The target was a BrnT family toxin from Acidobacteriota.

Target sequence: MFDWDRSNLRKIRAHRIKREEVEQALFNDPIPVYEQDVEGERRYVYYGETYAGRLLAVIVTERGDNIRVVTAYDLDAGQRRDYFERRAQGE

Starting nanobody, numbered sequentially along the chain: QVQLVESGGGLVQVGGSLRLSCVVSGSISRYDILGWYRQAPGKRREMVADILGRSATNYAGSVKGRFTISRDNAKKTSYLQMNNVKPEDTGVYYCRLTSGGRYWGQGTQVTVSS

Predicted starting complex, target first:
């Protein structure tokens, strides 16, 4: 399951992003772009597209058996270019 | 090189059950996305189910409540449990891995008979 609570919902709402859009982006053929460790927490970054065509970066971590969305935000111009270049290369 | 091998396809009666397996060779992360797609004759390949981690799942509306995707990371295997199958579930089922690229298995045929 996705681990949604008041804290991470507030983070994505600050970017005017709905939880449904984040879940769409993660399951609409996303591109895993990199991993990072933040204070002992392994995080994964995806670029994804909502059904309406909105391009998001989504950062996740695992909490127990659940996936927790740490945050999400719209791709900037350089990230959008990277997204489309990766798609063109078969990603 | 990543390879995906599906198994468990075959003939199943309407209302019956079938379990598909997909074994991934090579390195995978638990944050790689495993999925199942299907293609009926004359139709486009469509998403059936995806899983991220152990429990973050997504299903096509046509299979919700009837199919269950799961994964066993130790065995590098994803499973599709198909229950209460219908004639429209007939097709070739493909395992998929999203891991820096897109990887497909060769497919396994599922045929639902009345």
């Amino acid at each position: 399951m996705f681990d949604w609570d008041r804290s991470n919902l507030r983070k994505i709402r600050a970017h005017r992003i709905k939880r449904e859009e984040v879940e769409q982006a993660l399951f609409n053929d996303p591109i895993p772009v990199y991993e990072q460790d933040v204070e002992g927490e392994r995080r994964y970054v995806y670029y994804g597209e909502t059904y309406a065509g909105r391009l998001l970066a989504v950062i996740v971590t695992e909490r127990g058996d659940n996936i927790r969305v740490v945050t999400a935000y719209d791709l900037d111009a350089g990230q959008r270019r990277d997204y489309f270049e990766r798609r063109a290369q078969g990603e | 090189q990543v390879q995906l091998v599906e198994s468990g396809g075959g003939l199943v009666q309407v209302g019956g059950s079938l379990r598909l397996s997909c074994v991934v060779s090579g390195s995978i992360s638990r944050y790689d996305i495993l999925g199942w797609y299907r293609q009926a004759p004359g139709k486009r390949r469509e998403m059936v189910a995806d899983i991220l981690g152990r429990s973050a799942t997504n299903y096509a509306g046509s299979v919700k409540g009837r199919f269950t995707i799961s994964r066993d990371n130790a065995k590098k295997t994803s499973y599709l449990q198909m229950n209460n199958v219908k004639p429209e579930d007939t097709g070739v089922y493909y395992c998929r891995l999203t891991s820096g690229g897109r990887y497909w298995g060769q497919g396994t045929q599922v045929t639902v008979s009345s």

All structures and binding effects here were computed and would need confirming by experiment.

In the first trial, with D32L in the binder's CDR1, the predicted hold on the target loosened. The aspartate had made no steady contact, whereas leucine reached target Y44, Y46, E62 and I67. But neighbouring binder Y31 lost its backbone hydrogen bond to target Y46 and its packing against V60 and E62, which probably outweighed the gain.

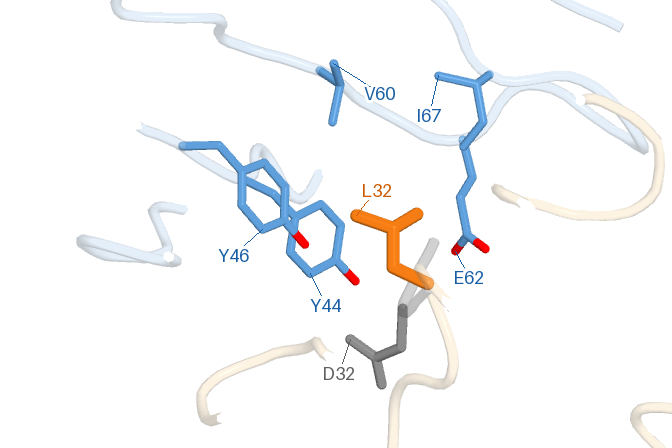
D32L near target Y44, Y46, E62 and I67, with the old binder overlaid on the new pose (old side chain gray, new orange, target residues blue). Only one of the repeated predictions is pictured each time, with dashes for its possible hydrogen bonds; a bond that most other predictions lack is treated as absent in the text.

The S55G variant, in CDR2, probably bound far less strongly. Serine had hydrogen-bonded to target M1, D65 and N66, and with glycine the complex could not be placed reliably. Losing the hydroxyl and loosening the backbone may both have mattered.

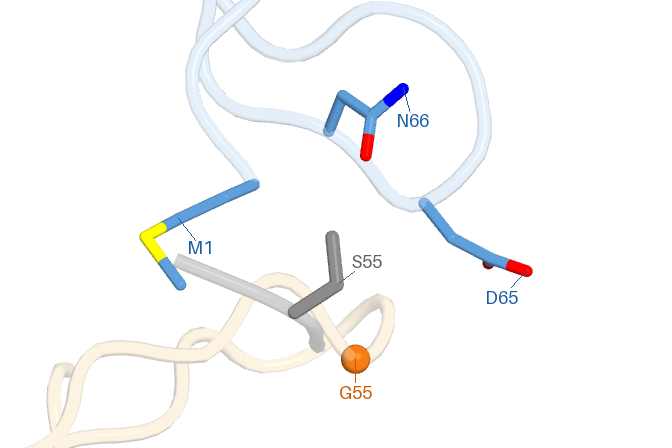
S55G beside target M1, D65 and N66.

The affinity of N58Y, also in CDR2, was estimated to be lower than that of the best design so far. Tyrosine kept asparagine's contact with target F27 and added a hydrogen bond to target Y51. However, binder Y31 and L52 lost some packing, suggesting that the ring disturbed the wider fit.

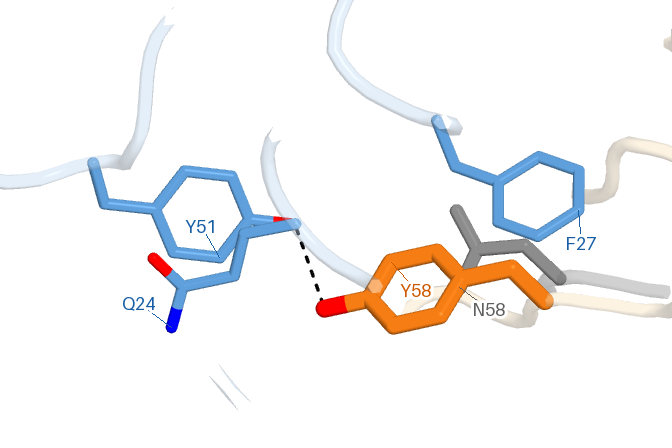
N58Y with target Q24, F27 and Y51.

For R102H in CDR3, predicted affinity fell sharply. Arginine had formed a salt bridge with target D29 and a hydrogen bond to the E91 backbone, despite lying near the like-charged R87. Histidine hydrogen-bonded to R87 and still touched E91, but the shorter, mostly neutral side chain gave up the salt bridge.

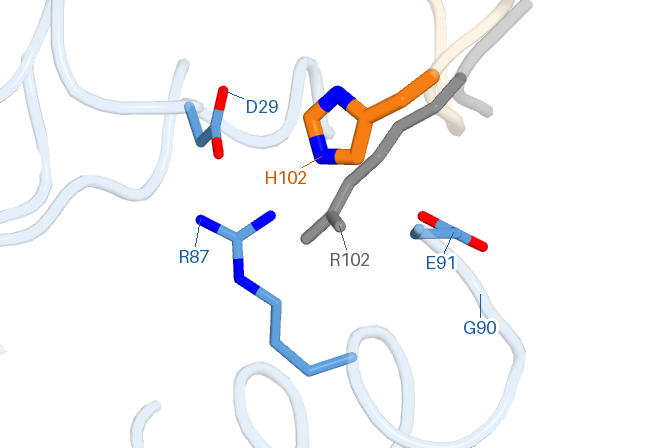
R102H among target D29, R87, G90 and E91.

Introducing N58F brought a steep decline in predicted binding. No reliable binding mode emerged to replace the one in which asparagine lay against target F27. Both aromatic rings had now fared poorly here, perhaps because of their bulk.

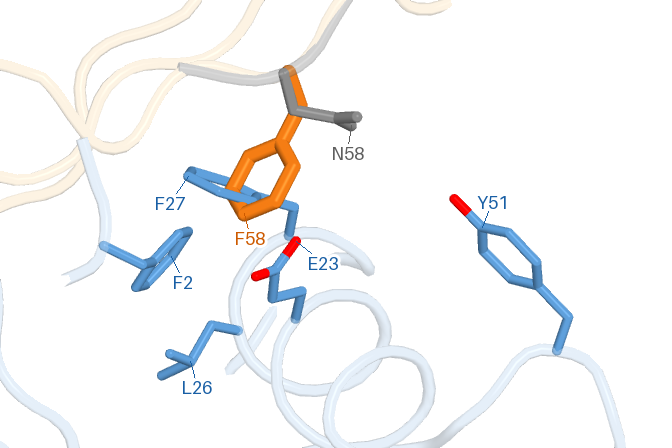
N58F overlaid on the earlier design's pose, near target L26, F27 and Y51.

Set against the best design so far, G100H in CDR3 was computed to bind better. Glycine had only grazed target P32 and E91, while histidine hydrogen-bonded to the P32 backbone, and binder Y31 gained a hydrogen bond to target E62. A polar side chain apparently put spare room to use, and the mutation was kept.

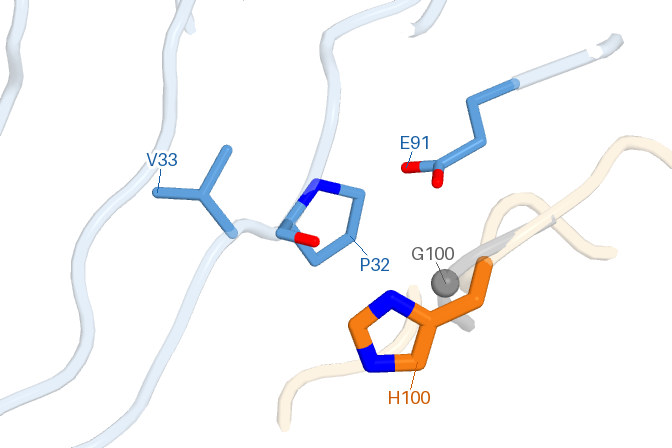
G100H next to target P32, V33 and E91.

With L52M in CDR2, the modelled grip weakened greatly. Leucine had sat against a hydrophobic patch formed by target L26, F27 and I67. Methionine kept F27 and I67 but traded L26 for Y46, and binder S55 and A56 each lost contact with part of the target. Being hydrophobic was seemingly not enough without leucine's shape.

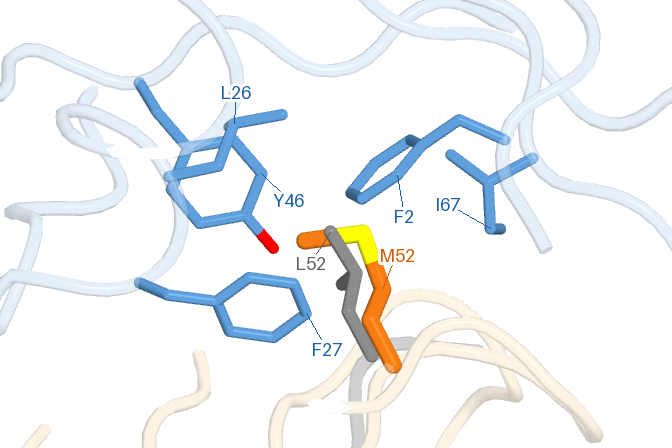
L52M with target L26, F27, Y46 and I67.

The A56V variant, in the same loop, was expected to bind much less strongly. Alanine had touched target F2 and I67, and valine added M1 and F27. Yet binder L52 lost target L26, so the branched side chain may have crowded an already snug site.

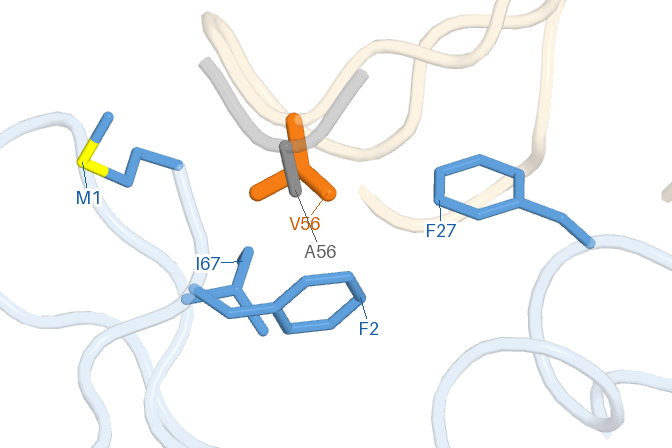
A56V against target M1, F2, F27 and I67.

The estimated affinity of R30I in CDR1 exceeded that of the best design so far. Isoleucine gave up arginine's salt bridge to target E62 and instead rested against E62 and I67, while the backbone of binder R54 and S55 gained hydrogen bonds to target N66. Compact packing was plausibly worth more than this charge pair, and I30 joined H100.

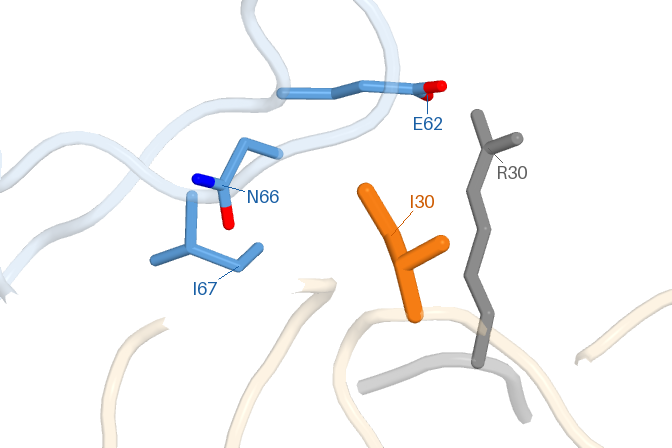
R30I beside target E62, N66 and I67.

For R102N, computed affinity decreased. Arginine had been bridging to target D29 and hydrogen-bonding to the backbone of D29 and P30, whereas asparagine merely brushed G90 and E91. As with histidine, the likely cost was the loss of reach and positive charge.

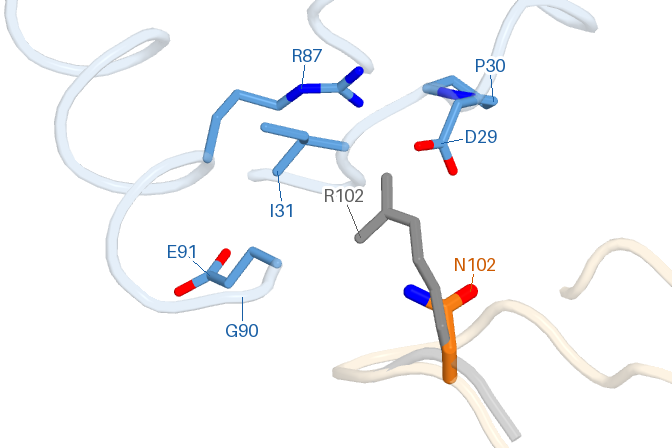
R102N near target D29, P30, G90 and E91.

Introducing L52H led to a decline in predicted binding. Histidine stayed against target L26 and F27, added F2 and hydrogen-bonded to the L26 backbone, but it lost I67. Binder S55 also shed hydrogen bonds to target M1 and N66, so the polar ring seemed a poorer fit than leucine.

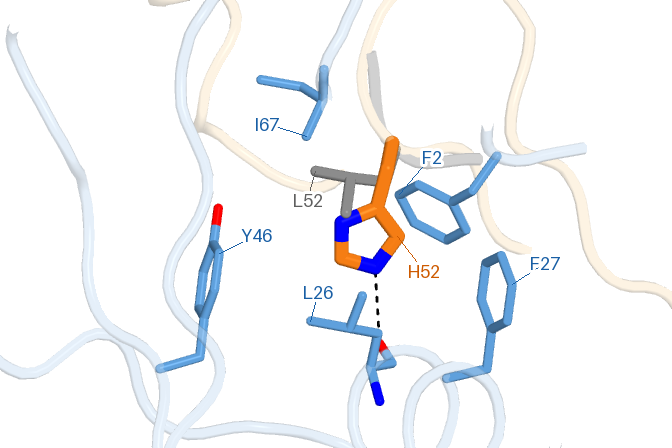
L52H among target F2, L26, F27 and I67.

Compared with the best design so far, T98L in CDR3 was predicted to bind more tightly. Threonine had touched target P32, while leucine lay against D29 and P30, where the proline ring offers a nonpolar surface. Binder R102 exchanged hydrogen bonds to the target backbone at D29 and P30 for one at G90 but kept its salt bridge. L98 was carried forward with I30 and H100.

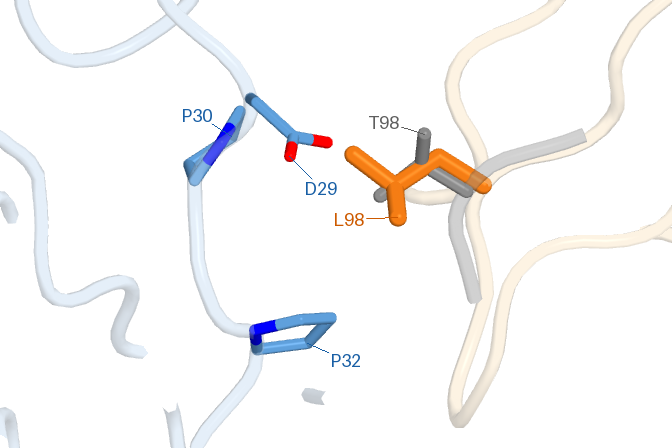
T98L with target D29, P30 and P32.

With A56V on this updated background, the predicted hold slackened. Valine added target F27 to alanine's contact with F2, but binder S55 lost a hydrogen bond to the target M1 backbone. Again, extra bulk appeared to come at a neighbour's expense.

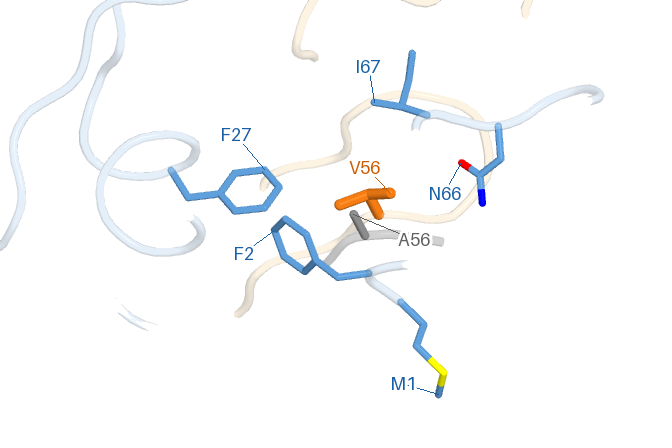
A56V beside target M1, F2 and F27.

The G53Q variant, in CDR2, probably bound far more weakly. Glycine had only skimmed target N66 and I67, and glutamine yielded no dependable model of the complex. The contacts did not explain this, though the loop may need glycine's small size or backbone freedom.

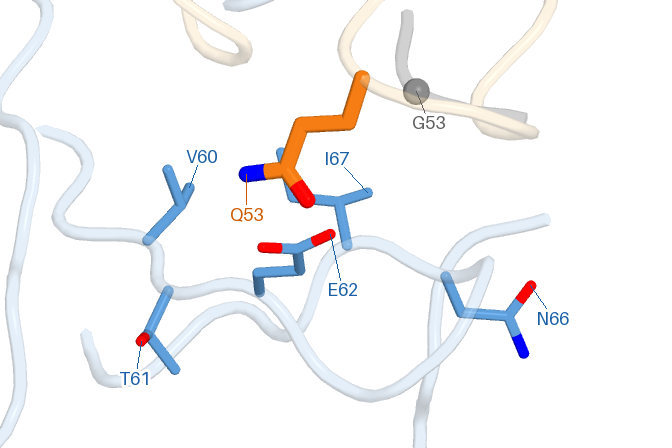
G53Q near target E62, N66 and I67.

The affinity of T57D, also in CDR2, was estimated to fall below that of the best design so far. Threonine had hardly engaged target M1 and F27, and aspartate gained a hydrogen bond to the M1 backbone. No lost contact accounted for the result, but stripping water from a carboxylate may have been costly.

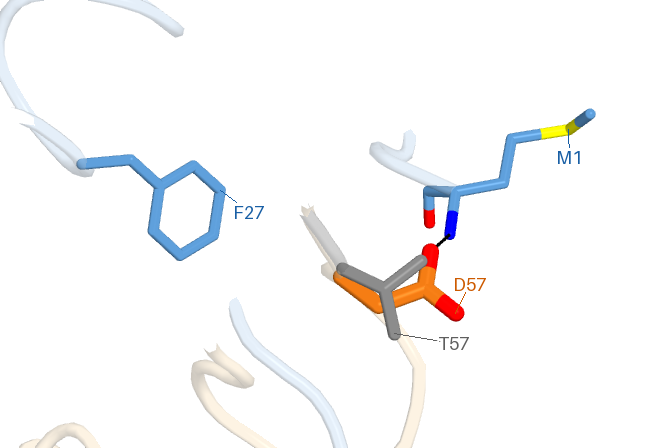
T57D next to target M1 and F27.

For A56I, modelled affinity dropped. Isoleucine reached target F27 and I67 as well as alanine's partner F2, but binder S55 lost hydrogen bonds to target M1 and N66. This matched the crowding inferred for valine.

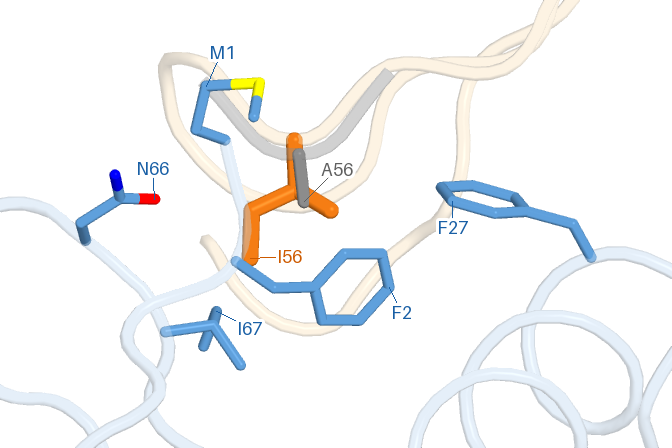
A56I with target F2, F27, N66 and I67.

Introducing L52F produced a large decline in computed binding. Phenylalanine kept all of leucine's partners and added target F2 and Y46. Meanwhile, the backbone of binder S55 lost its hydrogen bond to target N66, and binder L98 came away from target D29. The ring probably shifted the surrounding interface.

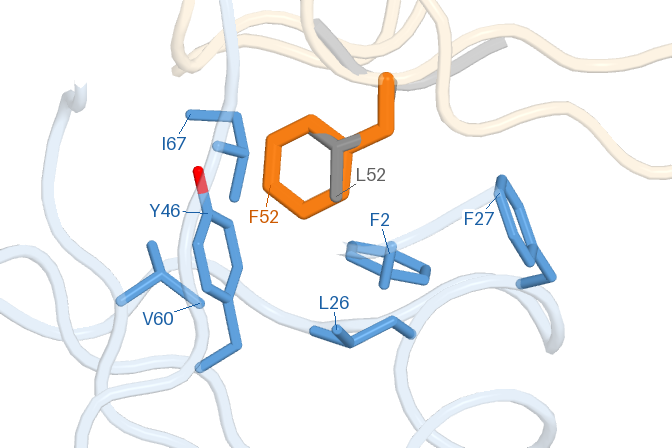
L52F among target F2, L26, F27, Y46 and I67.

Set against the best design so far, L52N was predicted to bind far worse. Leucine's packing with target L26, F27 and I67 gave way to a complex that could not be modelled with confidence. A small polar amide presumably could not cover that hydrophobic patch.

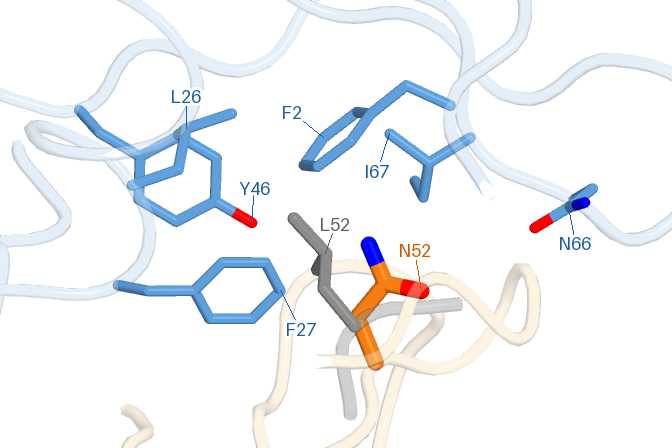
L52N overlaid on the earlier design's pose, near target L26, F27 and I67.

The best design overall carried R30I, T98L and G100H. It was predicted to bind far better than the starting nanobody, with a confidently modelled interface.

Final sequence: QVQLVESGGGLVQVGGSLRLSCVVSGSISIYDILGWYRQAPGKRREMVADILGRSATNYAGSVKGRFTISRDNAKKTSYLQMNNVKPEDTGVYYCRLLSHGRYWGQGTQVTVSS

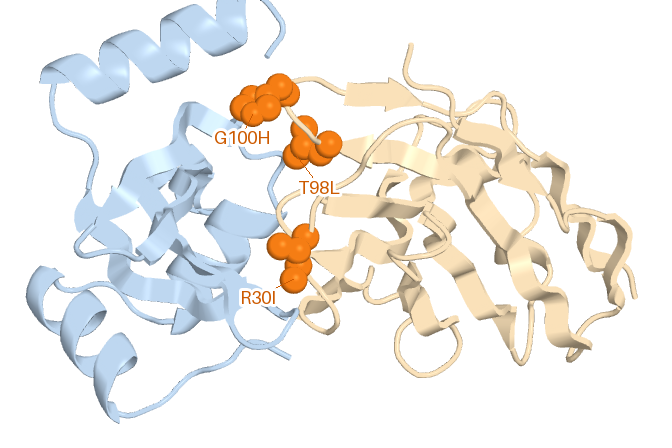
The final complex, with the target pale blue, the binder pale orange and the mutated side chains as orange spheres.

The predictions favored a closely fitted CDR2 over the target's hydrophobic patch of F2, L26, F27 and I67. That meant leucine at binder position 52, glycine at 53, a small alanine at 56, and serine at 55 to hydrogen-bond with target M1 and N66. Binder D50 and N58 also lay against target F27, and asparagine was preferred to either aromatic at 58.

In CDR1, the models favored aliphatic I30 against target E62 and I67, beside binder Y31, which contacted target Y44, V60 and T61 and hydrogen-bonded to Y46 and E62. In CDR3, they favored a long, positive side chain at 102, pairing with target D29 as the untested binder R96 also did, and nonpolar L98 over target P30. Histidine was preferred to glycine at 100, although its hydrogen bond was not among the final model's contacts.

The changes to avoid, on these predictions, were extra bulk at binder positions 53, 56 and 58, leucine at 32, aspartate at 57, and the tested replacements of L52, S55 and R102. New contacts often failed to pay when neighbouring residues lost theirs.